Engineer: How does a small helical protein grip a patch of leucines and aromatic rings mixed with charged and polar groups? The target is a SET domain-containing protein from unclassified Candidatus Tectomicrobia, possibly just one domain of it.

The target sequence: MIHPDTVLQFISPEIGYGVFATRDIPQGTITWVHDPLDQILTPEQIRNMPGIYGDPLARYTYRTPEGNHVLLWDLARFMNHSCSPNCMGTHYGFEVAVRGIPAGSELTVDYATLYMTPEEAFDCYCRAEGCRWRISKDDAANLVDQWAAQVQVGLLHIGEVDQLLFHLLSNGHLQRACGDHGVPYQLSLRRLF

The starting 63-residue minibinder: NDKEAVREVLQSAFKKIGKGEPNEEDAEEFQKYIEDNRDSGKLSEPQLMFMEFILDEFLEQLQ

Computed backbone of the complex, before any changes:
């Protein structure tokens, strides 16, 4: 579930839509949580889909370490890539604002953190300082320590924000809501700290 | 609520979890900090909930 202080906006024919803050979103805000309304699809289920589903599923899903696809049910499916993102995922199945997001600014994530396949590599024109120009699954080899430091900064501020999505994390539902992230899950936790 | 003091406690916990080196004493110390400050007004409700979330991670790594 995406944070409620967001809206869908059209950016351009080349980019399409993006997710934008309707209010200032402070550093440490939980911006997205995996929840039971997201649909988890196996590779077999994808292969058995009629061909007309191919482009929507490629556009609106992210992968798990097990090779499953998660179809995002809400505006989160329109989140765009940045090489200097303001939101970052945790292995706890939520995303956090790693810096403040002013009202009217776009919420972004680094797609290389989302278990890309080699075929999903793309050219990036985000124009952020330090833009990598080519985004691929191999980016993790050089960036995981930087990503871990950024996520830690976000996590340190979680308790300083009035959280709207925090109840989705409570009562041991986190593992079930996020699905099975597989064996690298604990390594990702250690690398994020 | 002393934000910096809470951040230092969280940073110490993150370092121990990240290295895979938590022990029962670390978990007990962290739990005691939560319990000693639960009703003091020094911890906000989001801070308490997140610290309890982190404590569950400590206890899971000790299993």
């Amino acid at each position: 579930m995406i944070h409620p202080d967001t809206v869908l906006q059209f950016i351009s024919p080349e980019i399409g839509y993006g997710v934008f803050a309707t209010r200032d979103i402070p550093q440490g805000t939980i911006t997205w949580v995996h929840d039971p309304l997201d649909q988890i699809l196996t590779p077999e289920q994808i292969r058995n889909m009629p061909g007309i589903y191919g482009d929507p599923l490629a556009r609106y899903t992210y992968r798990t370490p097990e090779g499953n696809h998660v179809l995002l049910w809400d505006l989160a499916r329109f989140m765009n890539h940045s090489c200097s993102p303001n939101c970052m995922g945790t292995h706890y199945g939520f995303e956090v604002a790693v810096r403040g997001i002013p009202a009217g600014s776009e919420l972004t994530v680094d797609y290389a953190t989302l278990y890309m396949t080699p075929e999903e590599a793309f050219d990036c024109y985000c124009r952020a300082e330090g833009c990598r120009w080519r985004i691929s699954k191999d980016d993790a080899a050089n960036l995981v320590d930087q990503w871990a430091a950024q996520v830690q900064v976000g996590l340190l501020h979680i308790g300083e924000v009035d959280q709207l999505l925090f109840h989705l994390l409570s009562n041991g539902h986190l593992q079930r809501a996020c699905g099975d992230h597989g064996v690298p899950y604990q390594l990702s936790l250690r690398r994020l700290f | 609520n002393d934000k910096e003091a809470v951040r230092e406690v969280l940073q110490s916990a993150f370092k121990k979890i990240g290295k895979g080196e938590p022990n029962e004493e670390d978990a007990e110390e962290f739990q005691k900090y939560i319990e000693d400050n639960r009703d003091s007004g020094k911890l906000s409700e989001p801070q308490l909930m997140f610290m309890e979330f982190i404590l569950d991670e400590f206890l899971e790594q000790l299993q």

Analyst: All structures and binding changes here come from a model's prediction of each variant's interface, not from measurement. At the start, binder helices 1 and 3 lie across the patch, with Phe14, Phe50 and Phe53 against largely nonpolar target side chains. Each variant is built on, and compared with, the best design so far, the incumbent.

Engineer: What about Arg7→Tyr, Leu10→Pro and Phe53→Tyr in the binder? On the target, Arg7 forms a salt bridge with Glu160, Leu10 grazes Leu156, and Phe53 rests against Tyr92 and Leu174.

Analyst: The calculation disfavors this variant, and no reliable binding pose emerges. Proline probably disrupts helix 1, and tyrosine cannot replace arginine's charge, but the three effects can't be separated.

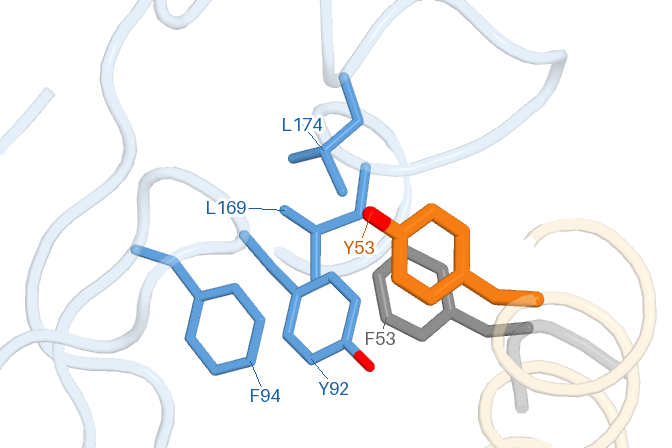
Phe53→Tyr, overlaid on the incumbent's pose near target Tyr92 and Leu174, with the old side chain gray, the new one orange and target residues blue. Here and below, any dashes link polar atoms that lie close in one sampled model; the text goes by what most predictions agree on, which may be fewer bonds.

Engineer: And Pro46→Leu with Glu57→Trp? Both sit in helix 3, touching target Gly159 and Leu189 respectively.

Analyst: The pair is computed to be unfavorable. The binder's placement becomes uncertain, so contacts offer no explanation, though either larger side chain may be hard to accommodate.

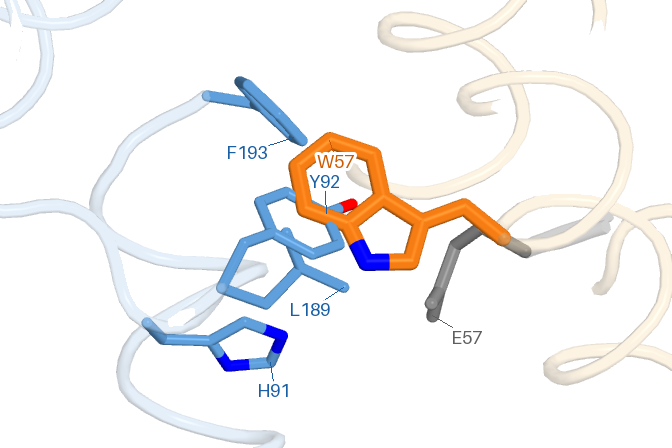
Glu57→Trp, overlaid on the incumbent's pose near target His91, Tyr92 and Leu189.

Engineer: Take Arg7→Ser, Gly18→Tyr and Glu57→Ile. Arg7 pairs with target Glu160, Gly18 in helix 1 brushes target Arg190 and Phe193, and Glu57 meets target Leu189.

Analyst: This set is disfavored by the calculation, with no dependable pose. Removing the salt bridge or putting a ring where glycine has no side chain could each contribute.

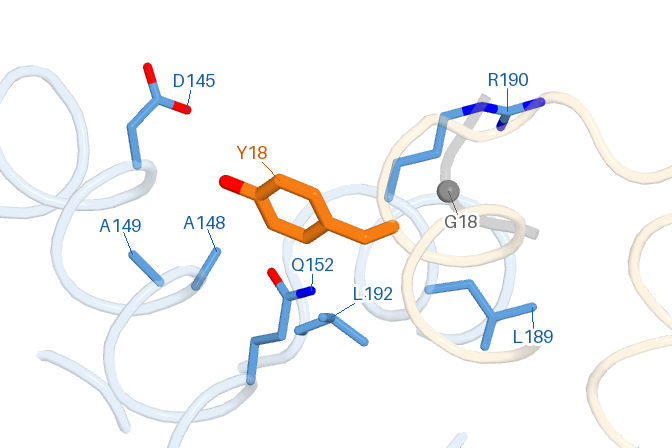
Gly18→Tyr, with target Gln152, Leu189 and Arg190.

Engineer: What does Gly18→Leu do alone, at that light contact with target Arg190 and Phe193?

Analyst: It is computed to be unfavorable, and the binder finds no clear position. Both variants that enlarge Gly18 fare worse, which suggests there is little room there.

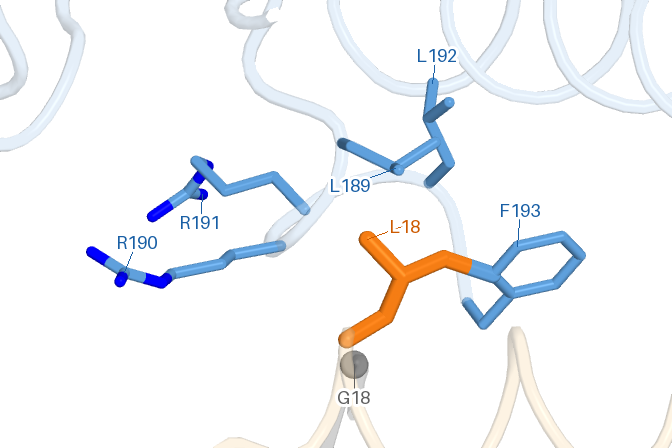
Gly18→Leu, with target Leu189, Arg190 and Phe193.

Engineer: And Arg7→Met alone, at the salt bridge to target Glu160?

Analyst: The calculation disfavors it and leaves the pose unresolved. Methionine is long and flexible but neutral, so the charge pair probably helps position the starting design.

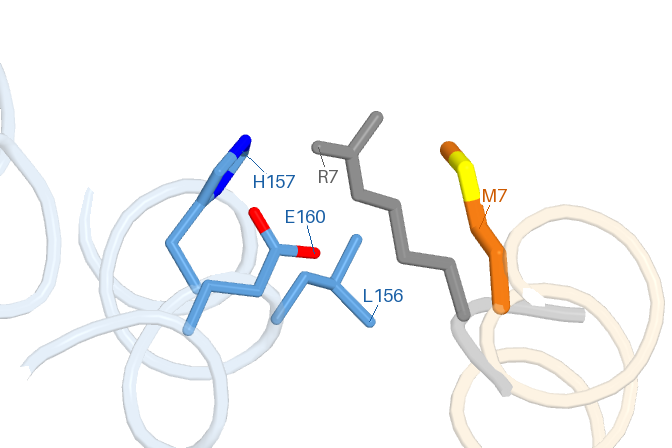
Arg7→Met, overlaid on the incumbent's pose near target Leu156, His157 and Glu160.

Engineer: Consider Leu10→Tyr with Phe50→Gln. Leu10 just reaches target Leu156, while Phe50 in helix 3 lies against target Leu155, Ile158 and Phe166.

Analyst: Together they are computed to be unfavorable, so the starting design remains the incumbent. There is no trustworthy pose. A polar amide seems ill suited to that greasy cluster, although the tyrosine may share the blame.

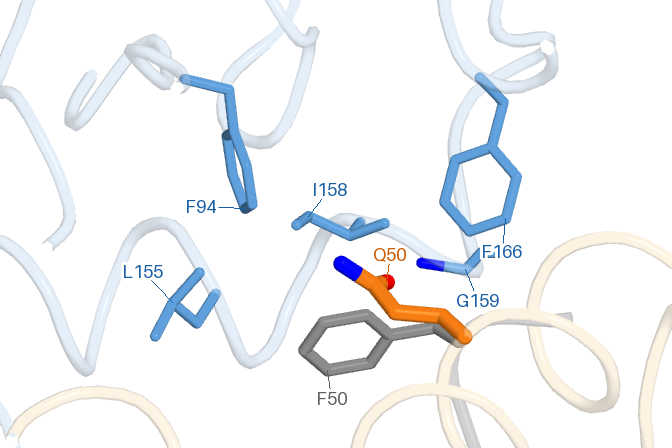
Phe50→Gln, overlaid on the incumbent's pose near target Leu155, Ile158 and Phe166.

Engineer: How about Ser44→Asn with Ile54→Leu? Ser44, in the loop before helix 3, hydrogen-bonds to the backbone of target Gly159. Ile54, within that helix, has no consistent target contact.

Analyst: This variant is strongly favored by the calculation and becomes the incumbent. Asn44 keeps the hydrogen bond and also presses against Gly159, while Leu54 reaches target Phe193. Binder Leu10, Glu45 and Pro46 gain packing against target Leu156, Phe166 and Gln163 respectively. Both helices seem to seat more closely, but neither substitution can take the credit alone.

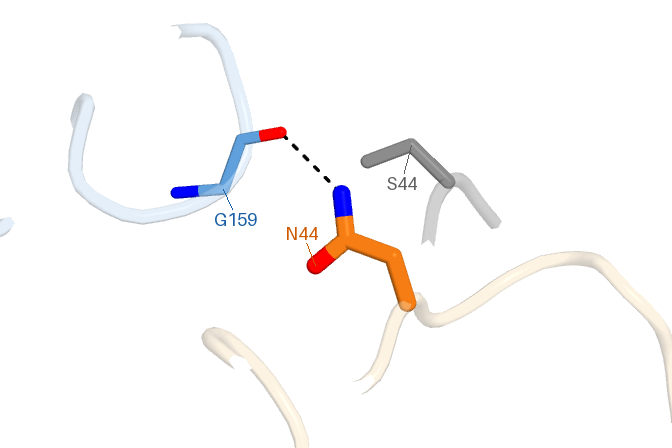
Ser44→Asn, with target Gly159.

Engineer: What about Arg38→Ile, at a loop position with no lasting target contact?

Analyst: It is computed to be roughly neutral and isn't carried forward. Ile38 doesn't engage the target either, which probably explains the indifference. A backbone hydrogen bond between binder Phe53 and target Tyr92 disappears without evident cost.

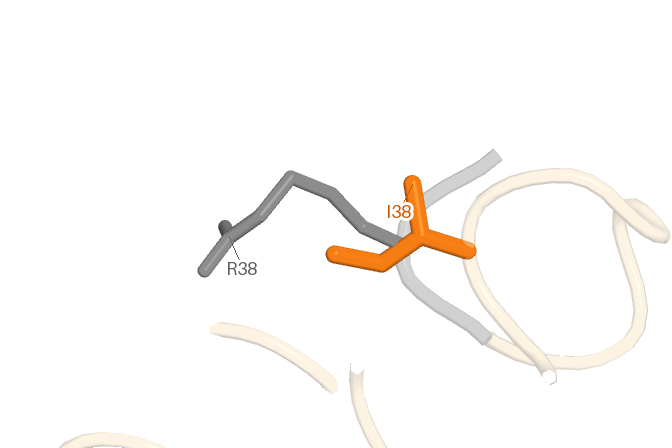
Arg38→Ile, with no target residue close enough to be drawn.

Engineer: And Phe14→Tyr? That helix 1 ring sits among target Gln152, Leu155, Leu156 and Phe193.

Analyst: The calculation strongly disfavors it. Tyr14 keeps the first three contacts but loses Phe193, while binder Pro46 gains target Ile158. The only chemical addition is a hydroxyl, so a likely cost is placing a polar group in mostly nonpolar surroundings.

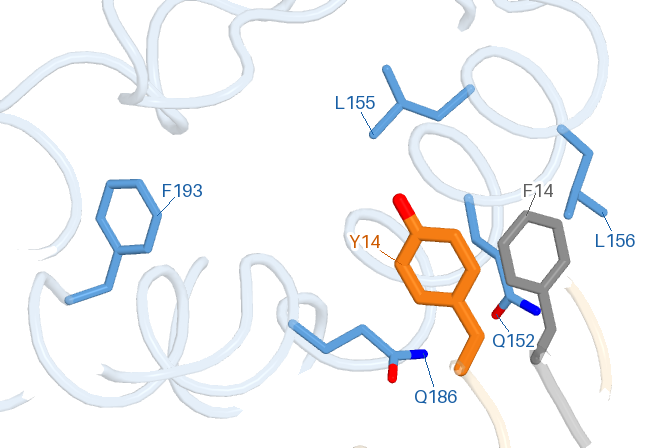
Phe14→Tyr, with target Gln152, Leu155, Leu156 and Phe193.

Engineer: What happens with Phe50→Leu? In the incumbent, Phe50 touches target Tyr92, Leu155 and Ile158.

Analyst: That is computed to be favorable, giving a new incumbent. Leu50 retains Leu155 and Ile158 but gives up Tyr92, and the backbone hydrogen bond between binder Phe53 and Tyr92 also goes. Binder Pro46 gains target Ile158, and binder Met49 gains target Phe94. A smaller side chain that is still hydrophobic may let its helix 3 neighbors settle closer.

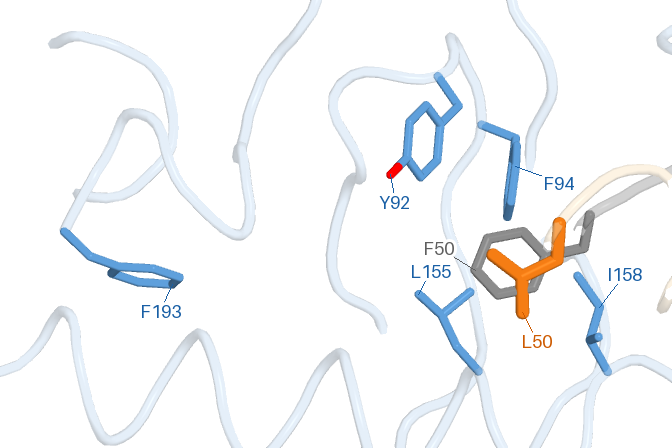
Phe50→Leu, with target Tyr92, Phe94, Leu155 and Ile158.

Engineer: Take Asn1→Ser with Phe14→Ile. The terminal Asn1 has no regular target partner, and Phe14 now contacts target Gln152, Leu155 and Leu156.

Analyst: The combination is disfavored by the calculation. Ser1 stays unengaged, while Ile14 touches target Gln152 and Phe193 and misses both leucines. The shorter, branched side chain probably can't cover what the ring does.

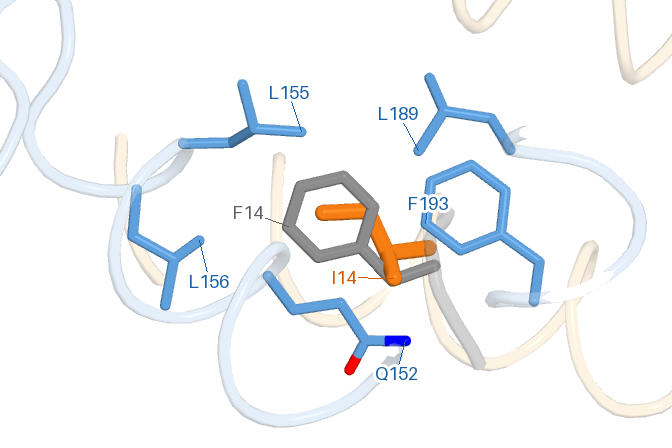
Phe14→Ile, with target Gln152, Leu155, Leu156 and Phe193.

Engineer: How do Phe14→Thr, Gln47→Arg and Glu57→His fare? On the target, Phe14 meets Gln152 and the two leucines, Gln47 in helix 3 lies against Gly159, and Glu57 now hydrogen-bonds to His91.

Analyst: They are computed to be highly unfavorable, and no credible pose remains. Replacing the ring with small, polar threonine is a plausible cause, though the two charge changes could matter too.

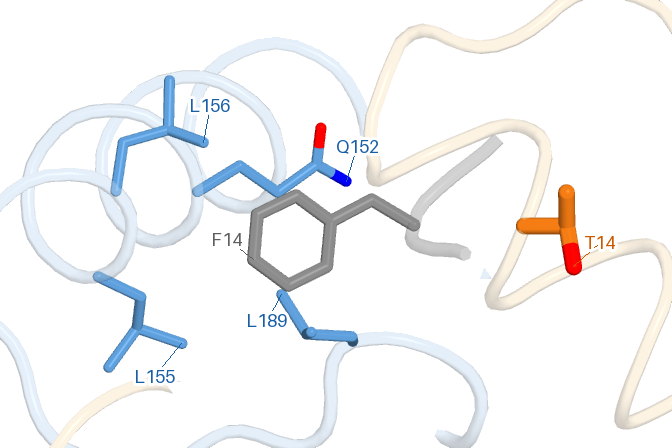
Phe14→Thr, overlaid on the incumbent's pose near target Gln152, Leu155 and Leu156.

Engineer: What about Gln11→Asn? Gln11, in helix 1, leans on target Leu156.

Analyst: The calculation disfavors it heavily and can't place the binder with confidence. Asparagine keeps the amide but is one methylene shorter, suggesting that glutamine's reach toward Leu156 matters.

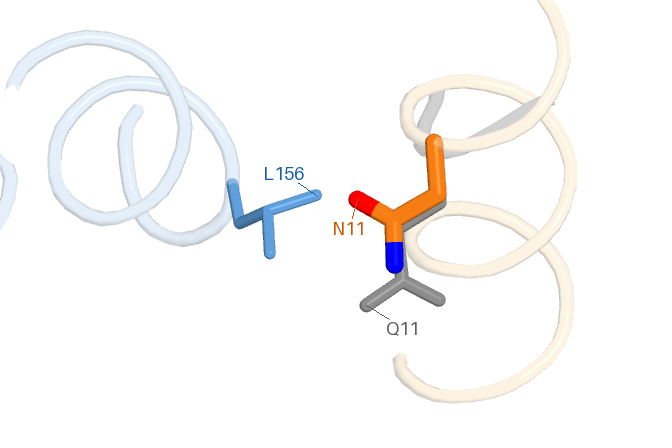
Gln11→Asn, overlaid on the incumbent's pose near target Leu156.

Engineer: Consider Lys3→Arg, Leu10→Tyr and Glu45→Lys. The original residues touch target Glu160, Leu156 and Phe166 respectively, the first two from helix 1 and the third from helix 3.

Analyst: This variant is computed to be very unfavorable. The binder shifts, with Arg3 meeting target His167, Tyr10 meeting target Phe166, and Lys45 holding no stable contact. Binder Glu57 loses its hydrogen bond to target His91. Tyrosine may be too bulky at position 10, but neither variant containing it isolates that effect.

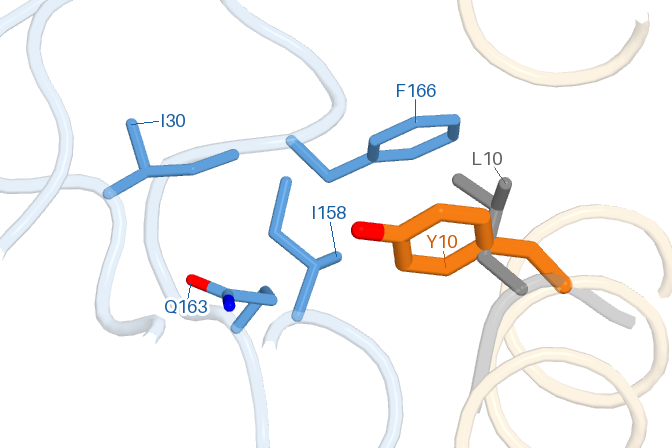
Leu10→Tyr, with the old binder overlaid on the new pose near target Ile30, Ile158, Gln163 and Phe166.

Engineer: And Phe14→Ile with Leu50→Val? Phe14 covers target Gln152, Leu155 and Leu156, and Leu50 covers target Leu155 and Ile158.

Analyst: The calculation disfavors the pair by a wide margin. The pose moves, Ile14 touches target Gln152 and Leu189, and binder Glu57 lets go of target His91. Val50 keeps both partners, but shrinking two hydrophobic side chains together probably leaves the interface underfilled.

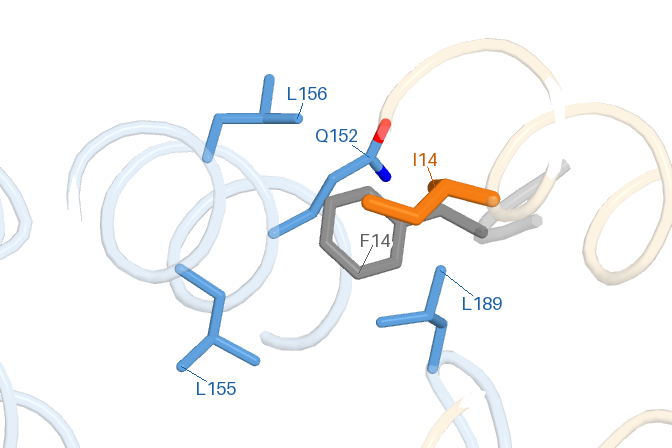
Phe14→Ile, with target Gln152, Leu155, Leu156 and Leu189.

Engineer: What about Ser12→Asp, Leu43→Val and Glu57→Asp? Ser12 in helix 1 and Leu43 in the loop make no sustained target contact, while Glu57 hydrogen-bonds to target His91.

Analyst: The set is favored by the calculation, and all three enter the incumbent. Asp12 and Val43 remain unengaged. Asp57 hydrogen-bonds to both target His91 and Tyr92, and also nestles against Tyr92. The shorter acid may fit these polar ring side chains better, although indirect effects from the other two substitutions can't be excluded.

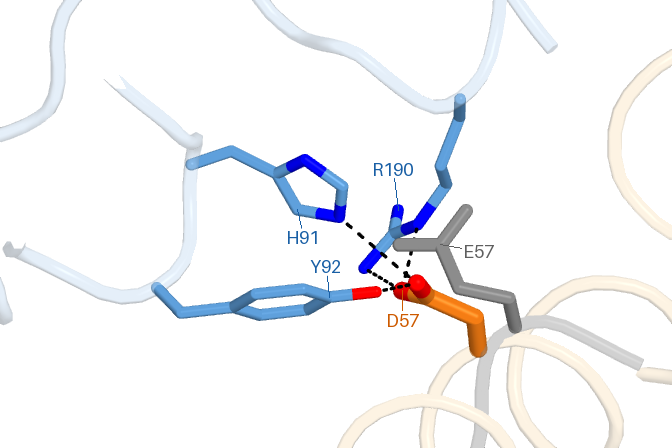
Glu57→Asp, with target His91, Tyr92 and Arg190.

Engineer: How do Gln11→Asn and Phe14→Ile behave together? Gln11 touches target Leu156, and Phe14 in this incumbent reaches target Gln152, Leu155, Leu156 and Phe193.

Analyst: They are computed to be strongly unfavorable. Asn11 keeps Leu156 and adds a hydrogen bond to Gln152, but Ile14 retains only Gln152 and Leu155. Binder Leu10 loses target Leu156 and binder Ile17 loses target Phe193, while binder Phe53 gains target Leu174. The new contacts apparently can't repay the packing lost along helix 1.

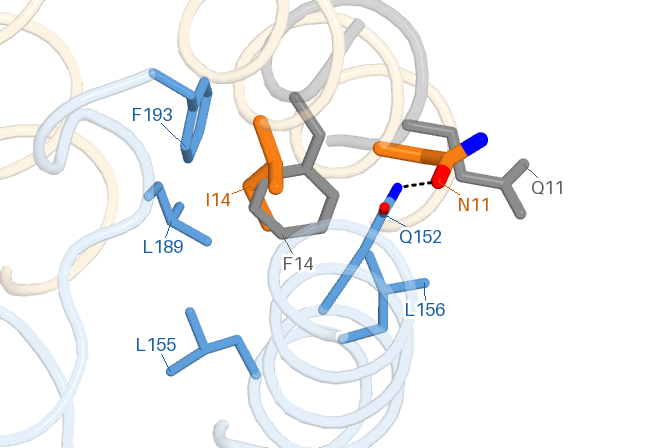
Phe14→Ile and Gln11→Asn, with target Gln152, Leu155, Leu156 and Phe193.

Engineer: And Leu10→Ile with Phe14→Ile? Leu10 rests on target Leu156, and Phe14 has the same partners as before.

Analyst: The calculation disfavors this variant, so the incumbent stands. Ile10 keeps Leu156, but Ile14 touches only target Gln152 and Phe193. Every variant with isoleucine at position 14 falls behind, which points to the missing ring, though that substitution never appears alone.

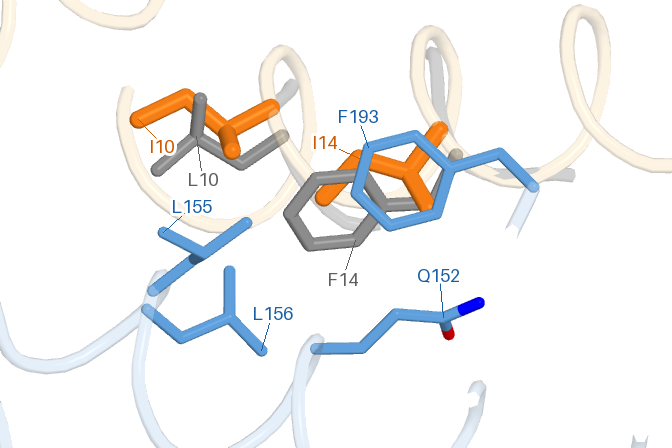
Phe14→Ile and Leu10→Ile, with target Gln152, Leu155, Leu156 and Phe193.

Engineer: Which design is best overall?

Analyst: The one carrying Ser12→Asp, Leu43→Val, Ser44→Asn, Phe50→Leu, Ile54→Leu and Glu57→Asp. It is computed to be far more favorable than the start, and its interface is predicted with confidence.

Its sequence: NDKEAVREVLQDAFKKIGKGEPNEEDAEEFQKYIEDNRDSGKVNEPQLMLMEFLLDDFLEQLQ

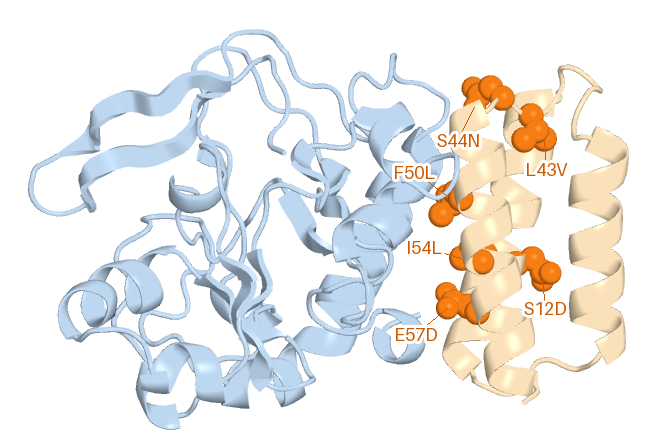
The whole final complex, with the target pale blue, the binder pale orange and side chains that differ from the start as orange spheres.

Engineer: So what does this target want from a binder?

Analyst: The predictions favor a closely fitted hydrophobic center with polar contacts around it. On binder helix 1, that means phenylalanine at 14 against target Gln152, Leu155, Leu156 and Phe193, supported by Leu10, the full length of Gln11, and Ile17. On helix 3, leucine is preferred to phenylalanine at 50, against target Leu155 and Ile158, while binder Pro46, Met49 and Phe53 cover target Phe166, Phe94 and Tyr92.

Around that center, the favored design has Asn44 bonded to the backbone of target Gly159 and Asp57 bonded to target His91 and Tyr92, though both arrive alongside other substitutions. Binder Lys3 and Glu60 form salt bridges with target Glu160 and Arg190, and Arg7 now lies against target Leu156.

The predictions argue against a hydroxyl on the ring at 14, a shorter amide at 11 and, in the starting design, methionine at 7 or bulk at 18. Less directly, the combined variants argue against smaller side chains at 14, proline or tyrosine at 10, and glutamine or valine at 50.